# Editing a nanobody against a halobacterial winged helix-turn-helix

Target, a winged helix-turn-helix from Halobacteria: MRVSADWMVLADDRILEFLDENGPRSPTKIKEEGPIPFSRQHINNRCMKLEEYGLTQNIGNGVYTITDDGERYLQGELDARTLAGE

Starting nanobody (both chains numbered sequentially): EVQLQESGGGLVQAGGSLRLSCAASGRTSTITAVGWFRQAPGKEREFVAEIRFRRGKRYYADSVKGRFTISRDNAKNTVYLQMNSLKPEDTAVYYCAAVDSEIGRYAYWGQGTQVTVSS

Predicted complex (target, then binder):
Amino acid sequence: MRVSADWMVLADDRILEFLDENGPRSPTKIKEEGPIPFSRQHINNRCMKLEEYGLTQNIGNGVYTITDDGERYLQGELDARTLAGE
Amino acid sequence: EVQLQESGGGLVQAGGSLRLSCAASGRTSTITAVGWFRQAPGKEREFVAEIRFRRGKRYYADSVKGRFTISRDNAKNTVYLQMNSLKPEDTAVYYCAAVDSEIGRYAYWGQGTQVTVSS
């Protein structure tokens, strides 16, 4: 069971799930390929927010990957309330 | 610390194959994923392939899917990129990179190996 933090929104779970299933993608590709009902701009902002808390990483050219903590969050192995923003 | 060394690059004709190796040394027990990236002259570095060790998931950029295969030899601390059906567009310096469990993200990068595909 996932334990989300107050700073998280619904889009965050959808983005992490997409990256976990499909591998590294840009916000544009996440919007185009995923059934995610959010704007590209919102997806981009959330990718940056998730990176701030260590759940994604920008690996170049605006491409994001899920991190080890992101995987643990999705599997219910990490309480997101314990993460410190940067 | 972790050190990564790529090898296996070279010159090959279009339609040919190469296998790149990424050998890890140092504190390798903390590595949880290895990825391959490439950079052509005048272009930004781009993602090619990734293997995540925990669940064995493998991912590919669309441009290489079906042609390239990433694999791992746990006993040798080595990750491979098998590149088949090579195209001139695949010409680039190829880099491997590793995710460290303590950092949780890509933290270590190799120096790169040149792949040149002639038409």

All structures and effects on binding were computed, not measured.

## Step 1: F53→L

F53, in the binder's CDR2, had no persistent target contact. Replacing it was expected to leave affinity essentially unchanged. Leucine also stayed clear of the target, suggesting that the ring contributed little, and the starting design remained the parent sequence.

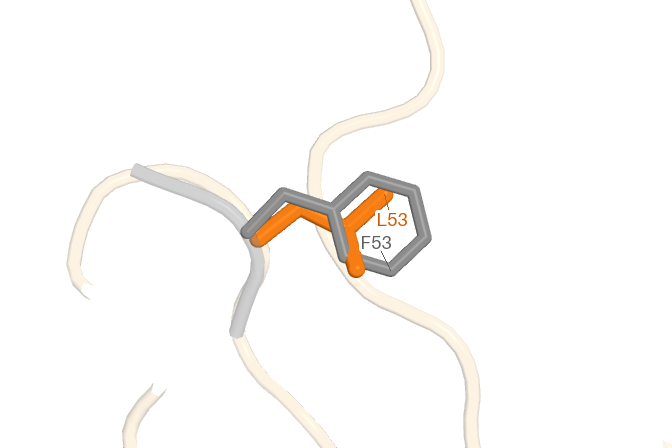
F53→L, with the old side chain gray and the new one orange; target residues, blue in the close-ups, are too distant to appear here. Here and below, any dashes link polar atoms that lie close in one sampled model; the description keeps to bonds found in a majority of the models.

## Step 2: Y59→M

Y59 in CDR2 hydrogen-bonded to the backbone of target D20 and lay against D20, N22, G23 and P24, where a helix gives way to a loop. The methionine variant was a poorer predicted binder and was discarded. It retained contact only with N22 and G23, probably because methionine offers neither a hydroxyl nor a broad, flat ring.

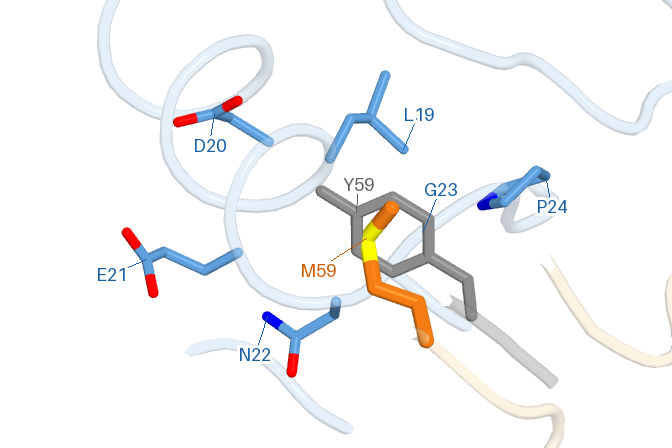
Y59→M beside target residues L19 through P24.

## Step 3: R55→P

R55 in CDR2 formed a salt bridge with target D20. Proline was expected to reduce affinity and was not kept. It made no lasting target contact, and binder T32 lost its hold on target D68. Both the missing charge and proline's constraint on the backbone may have contributed.

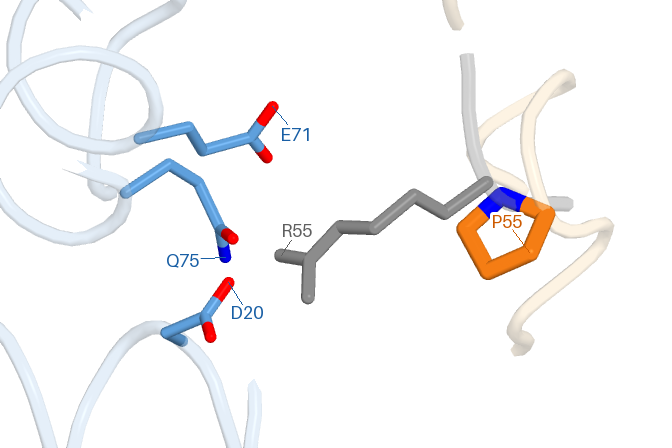
R55→P with target D20, E71 and Q75.

## Step 4: D100→S

D100 in CDR3 only grazed target D68. The serine variant was expected to be a stronger binder and became the parent sequence. Serine was equally peripheral, so no new contact explained the gain. Removing a negative charge near an acidic residue plausibly eased repulsion.

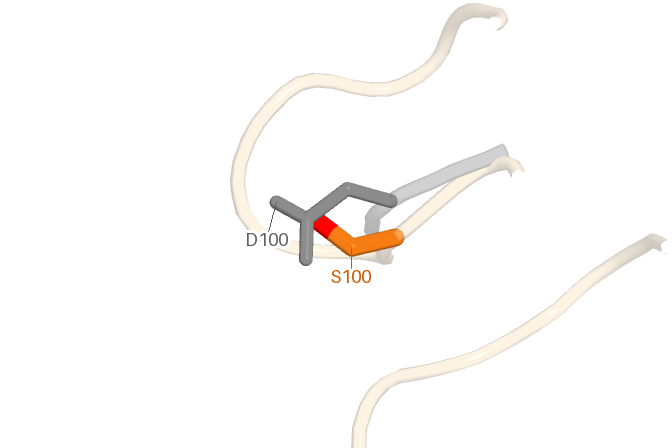
D100→S, with no target residue near enough to be shown.

## Step 5: R105→D

R105 in CDR3 rested against Q57 on a target strand. Aspartate was expected to reduce affinity sharply and was rejected. It still touched Q57, but binder T32 and G104 lost their hydrogen bonds to target D68, despite new contacts elsewhere. A short, negative side chain may have unsettled CDR3 against this acidic target.

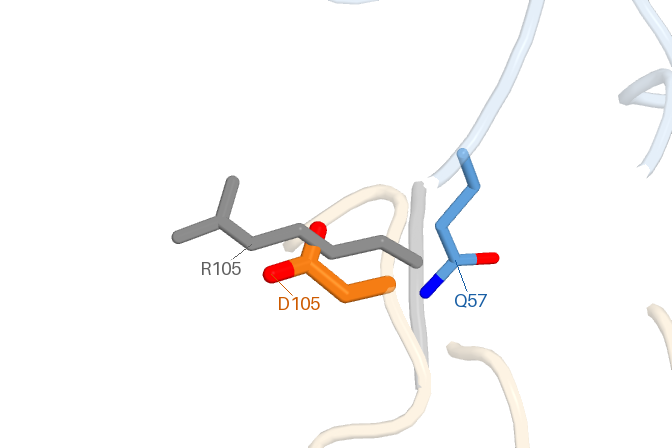
R105→D near target Q57, with the old binder superimposed on the new pose.

## Step 6: Y59→K

In the parent sequence, Y59 bonded to the backbone of target D20 and covered N22, G23 and P24. With lysine, the design was expected to be a much weaker binder, so tyrosine stayed. Lysine hydrogen-bonded to the D20 and E21 backbones but lost P24, while binder F47 and Y106 lost contact with target I59. Like methionine, it gave up the ring's packing on proline, which hydrogen bonds apparently could not replace.

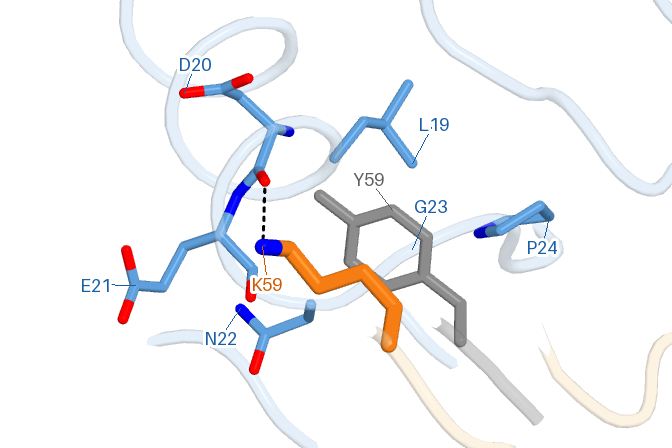
Y59→K alongside the target segment from L19 to P24.

## Step 7: K57→G

K57 in CDR2 made a salt bridge with target D20 and a hydrogen bond to its backbone. Removing the side chain had no clear effect on predicted affinity, and the edit was not adopted. Glycine lost these contacts, but binder R52 gained hydrogen bonds to the backbone of target L19 and D20, perhaps compensating.

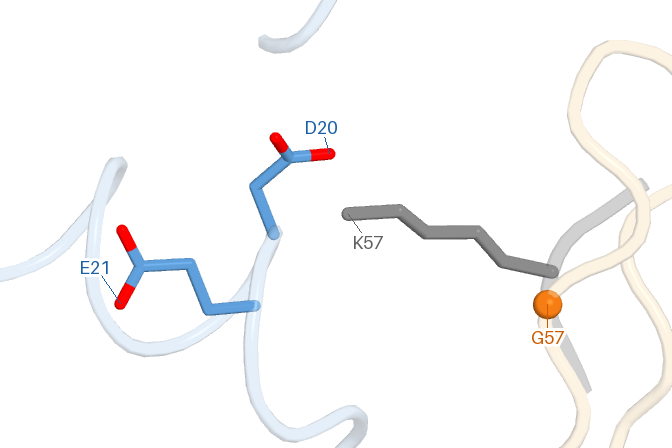
K57→G with target D20 and E21.

## Step 8: V99→M

V99 in CDR3 made only marginal contact with target D68. Methionine was expected to enhance affinity and was carried forward. It packed against target T67, while binder E50 gained a hydrogen bond to target T65 and binder R54 a salt bridge with D68. The longer, flexible side chain probably filled space that valine could not reach.

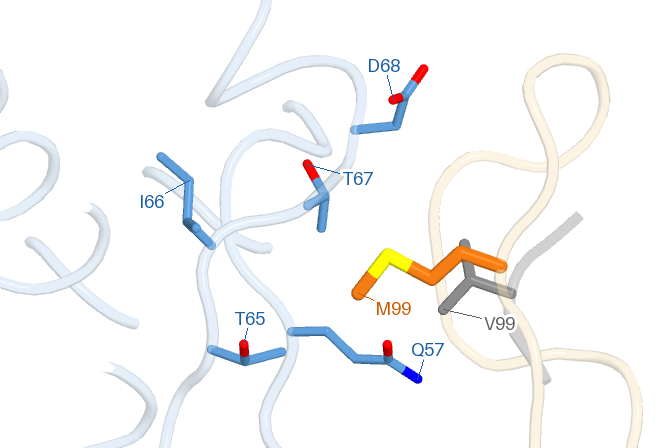
V99→M among target Q57, T65, I66, T67 and D68.

## Step 9: S101→G

S101 in CDR3 lay at the fringe of target D68. The glycine variant was a poorer predicted binder and was dropped. Its own contact remained marginal, but binder T32 and G104 lost their hydrogen bonds to D68, even as salt bridges formed elsewhere. Glycine's flexibility may have loosened the loop.

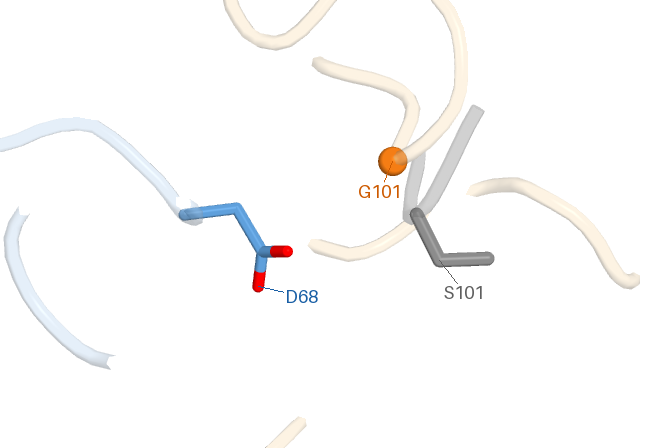
S101→G near target D68.

## Step 10: S101→R

The same serine, hardly in contact with target D68, was next replaced by arginine. Predicted affinity was about the same, and serine was retained. Arginine formed no salt bridge with D68. Together with the glycine result, this suggested that the position mattered more for loop conformation than for direct contact.

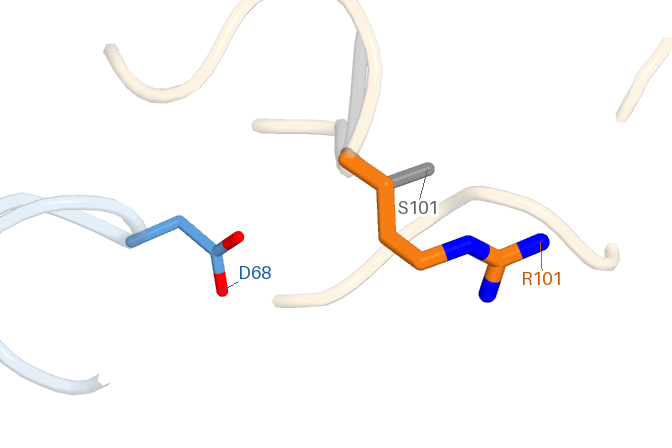
S101→R near target D68.

## Step 11: R52→Y

R52 in CDR2 packed against target strand residue I66 and formed a salt bridge with E71 in the following helix. Tyrosine gave a far poorer predicted binder and was rejected. It kept the packing and hydrogen-bonded to T65 and the I66 backbone, but the E71 bridge disappeared, as did that between binder R54 and target D68. Neutral contacts seemed unable to substitute for the positive charge.

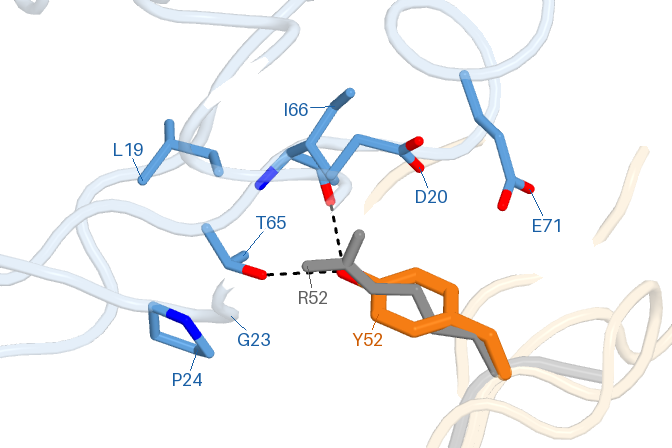
R52→Y with target L19, D20, G23, P24, T65, I66 and E71.

## Step 12: R54→K

R54 in CDR2 paired with target D68 and lay against the like-charged target R72. Lysine was expected to reduce affinity and was not kept. It instead hydrogen-bonded to Q75 and paired with E77, while binder R52 picked up a bridge to D68. Charge alone appeared insufficient: arginine's flat guanidinium group may fit better along this helix.

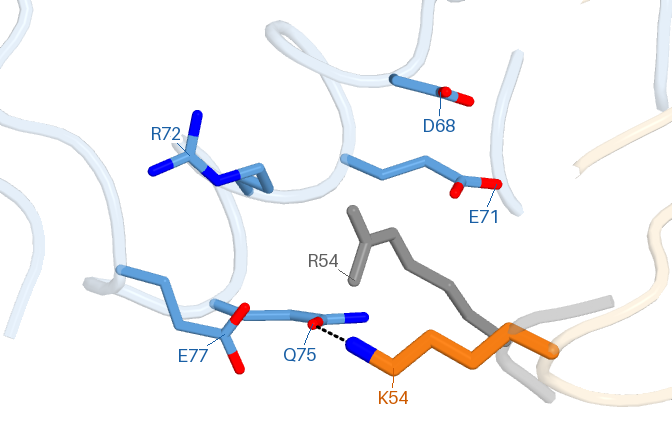
R54→K with target D68, E71, R72, Q75 and E77.

## Step 13: Y106→W

Y106 in CDR3 hydrogen-bonded through its backbone to target Q57 and packed against I59 and T65 on the target's strands. The tryptophan variant was expected to be a much weaker binder and was discarded. The backbone bond survived, but the ring touched only Q57, and binder E50 lost its bond to T65. The larger indole probably did not fit the space tyrosine occupied.

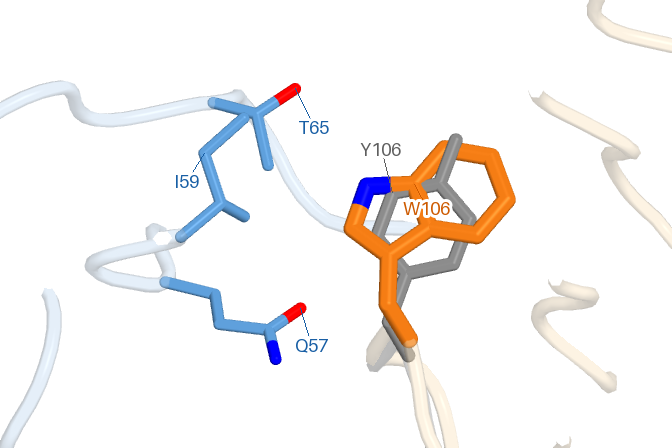
Y106→W against target Q57, I59 and T65.

## Step 14: K57→R

Binder K57 now formed salt bridges with target D20 and E21 and bonded to the D20 backbone. Arginine was expected to make little difference to affinity, so lysine stayed. It preserved the D20 interactions but not the E21 bridge. Since glycine was also tolerated, this position appeared to contribute little overall.

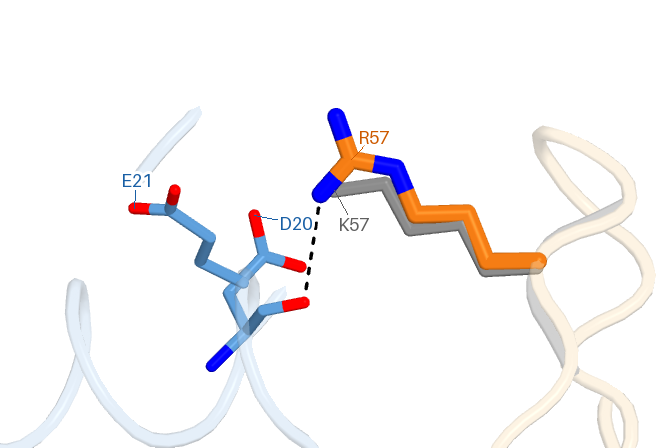
K57→R with target D20 and E21.

## Step 15: R52→N

Binder R52, still resting on target I66 and paired with E71, was changed to asparagine. This edit was expected to reduce affinity greatly and was rejected. Asparagine hydrogen-bonded to E71 but lost I66, and binder T32 and E50 lost their bonds to target D68 and T65. As with tyrosine, the missing salt bridge was a likely cause, here compounded by shorter reach.

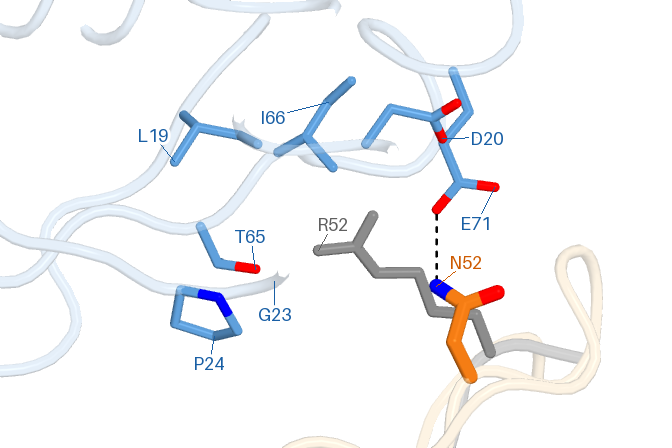
R52→N with target L19, D20, G23, P24, T65, I66 and E71.

## Step 16: G104→S

G104 in CDR3 shared a backbone-to-backbone hydrogen bond with target D68. Serine gave a better predicted binder, which became the parent sequence. It kept that bond, packed against D68 and D69, and hydrogen-bonded to D69. Binder M99 also reached D68, although binder Y106 lost target I59. A small hydroxyl side chain seemed well suited to the acidic start of this helix.

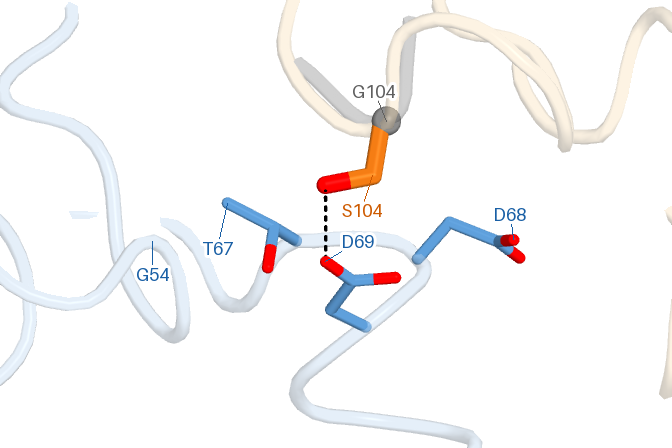
G104→S with target G54, T67, D68 and D69.

## Step 17: R105→K

Binder R105 still lay against target Q57. The lysine variant was a comparable predicted binder, and arginine was retained. Lysine preserved the contact. Set against the aspartate result, this suggested that length, positive charge or both mattered more than the particular basic group.

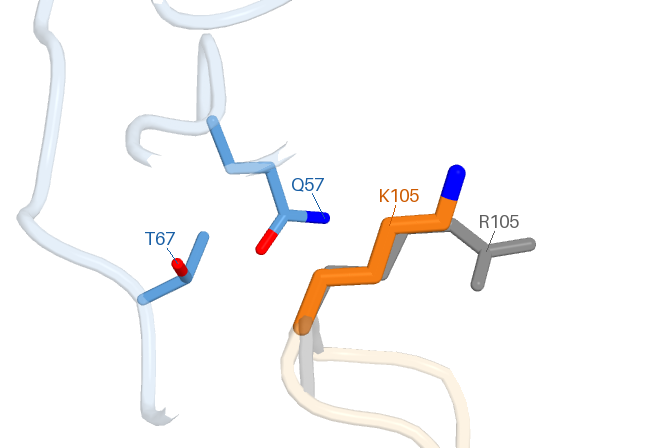
R105→K with target Q57 and T67.

## The resulting design

The best design combined D100→S, V99→M and G104→S, all in CDR3. It was expected to be a far stronger binder than the starting nanobody, and its interface was predicted with confidence.

Final sequence: EVQLQESGGGLVQAGGSLRLSCAASGRTSTITAVGWFRQAPGKEREFVAEIRFRRGKRYYADSVKGRFTISRDNAKNTVYLQMNSLKPEDTAVYYCAAMSSEISRYAYWGQGTQVTVSS

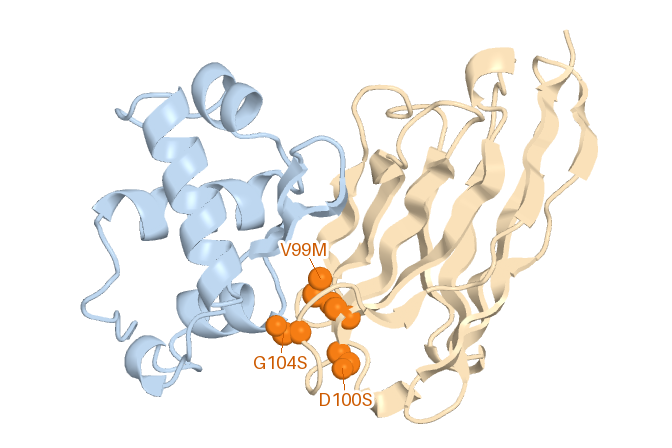
The final complex, with the target pale blue, the binder pale orange and the side chains that differ from the start as orange spheres.

## What the predictions favored

Around target T67, D68, D69 and E71, the predictions favored arginines at binder positions 52 and 54 to pair with E71 and D68, a longer hydrophobic side chain at 99, and a small hydrogen-bonding one at 104. Binder T32 also bonded to D68, a contact lost in several poorer predicted binders.

Elsewhere, they favored tyrosine at binder 59 to cover target N22 through P24, and tyrosine over tryptophan at 106 against the strands bearing Q57 and T65. Framework F37 and F47 packed on target I59 but were never varied. Either arginine or lysine served at binder 105, while positions 53 and 57 tolerated the substitutions tried.

The predictions disfavored aspartate at binder 100 or 105, neutral replacements at 52, lysine at 54, loss of the ring at 59, and backbone-altering choices such as proline at 55 or glycine at 101.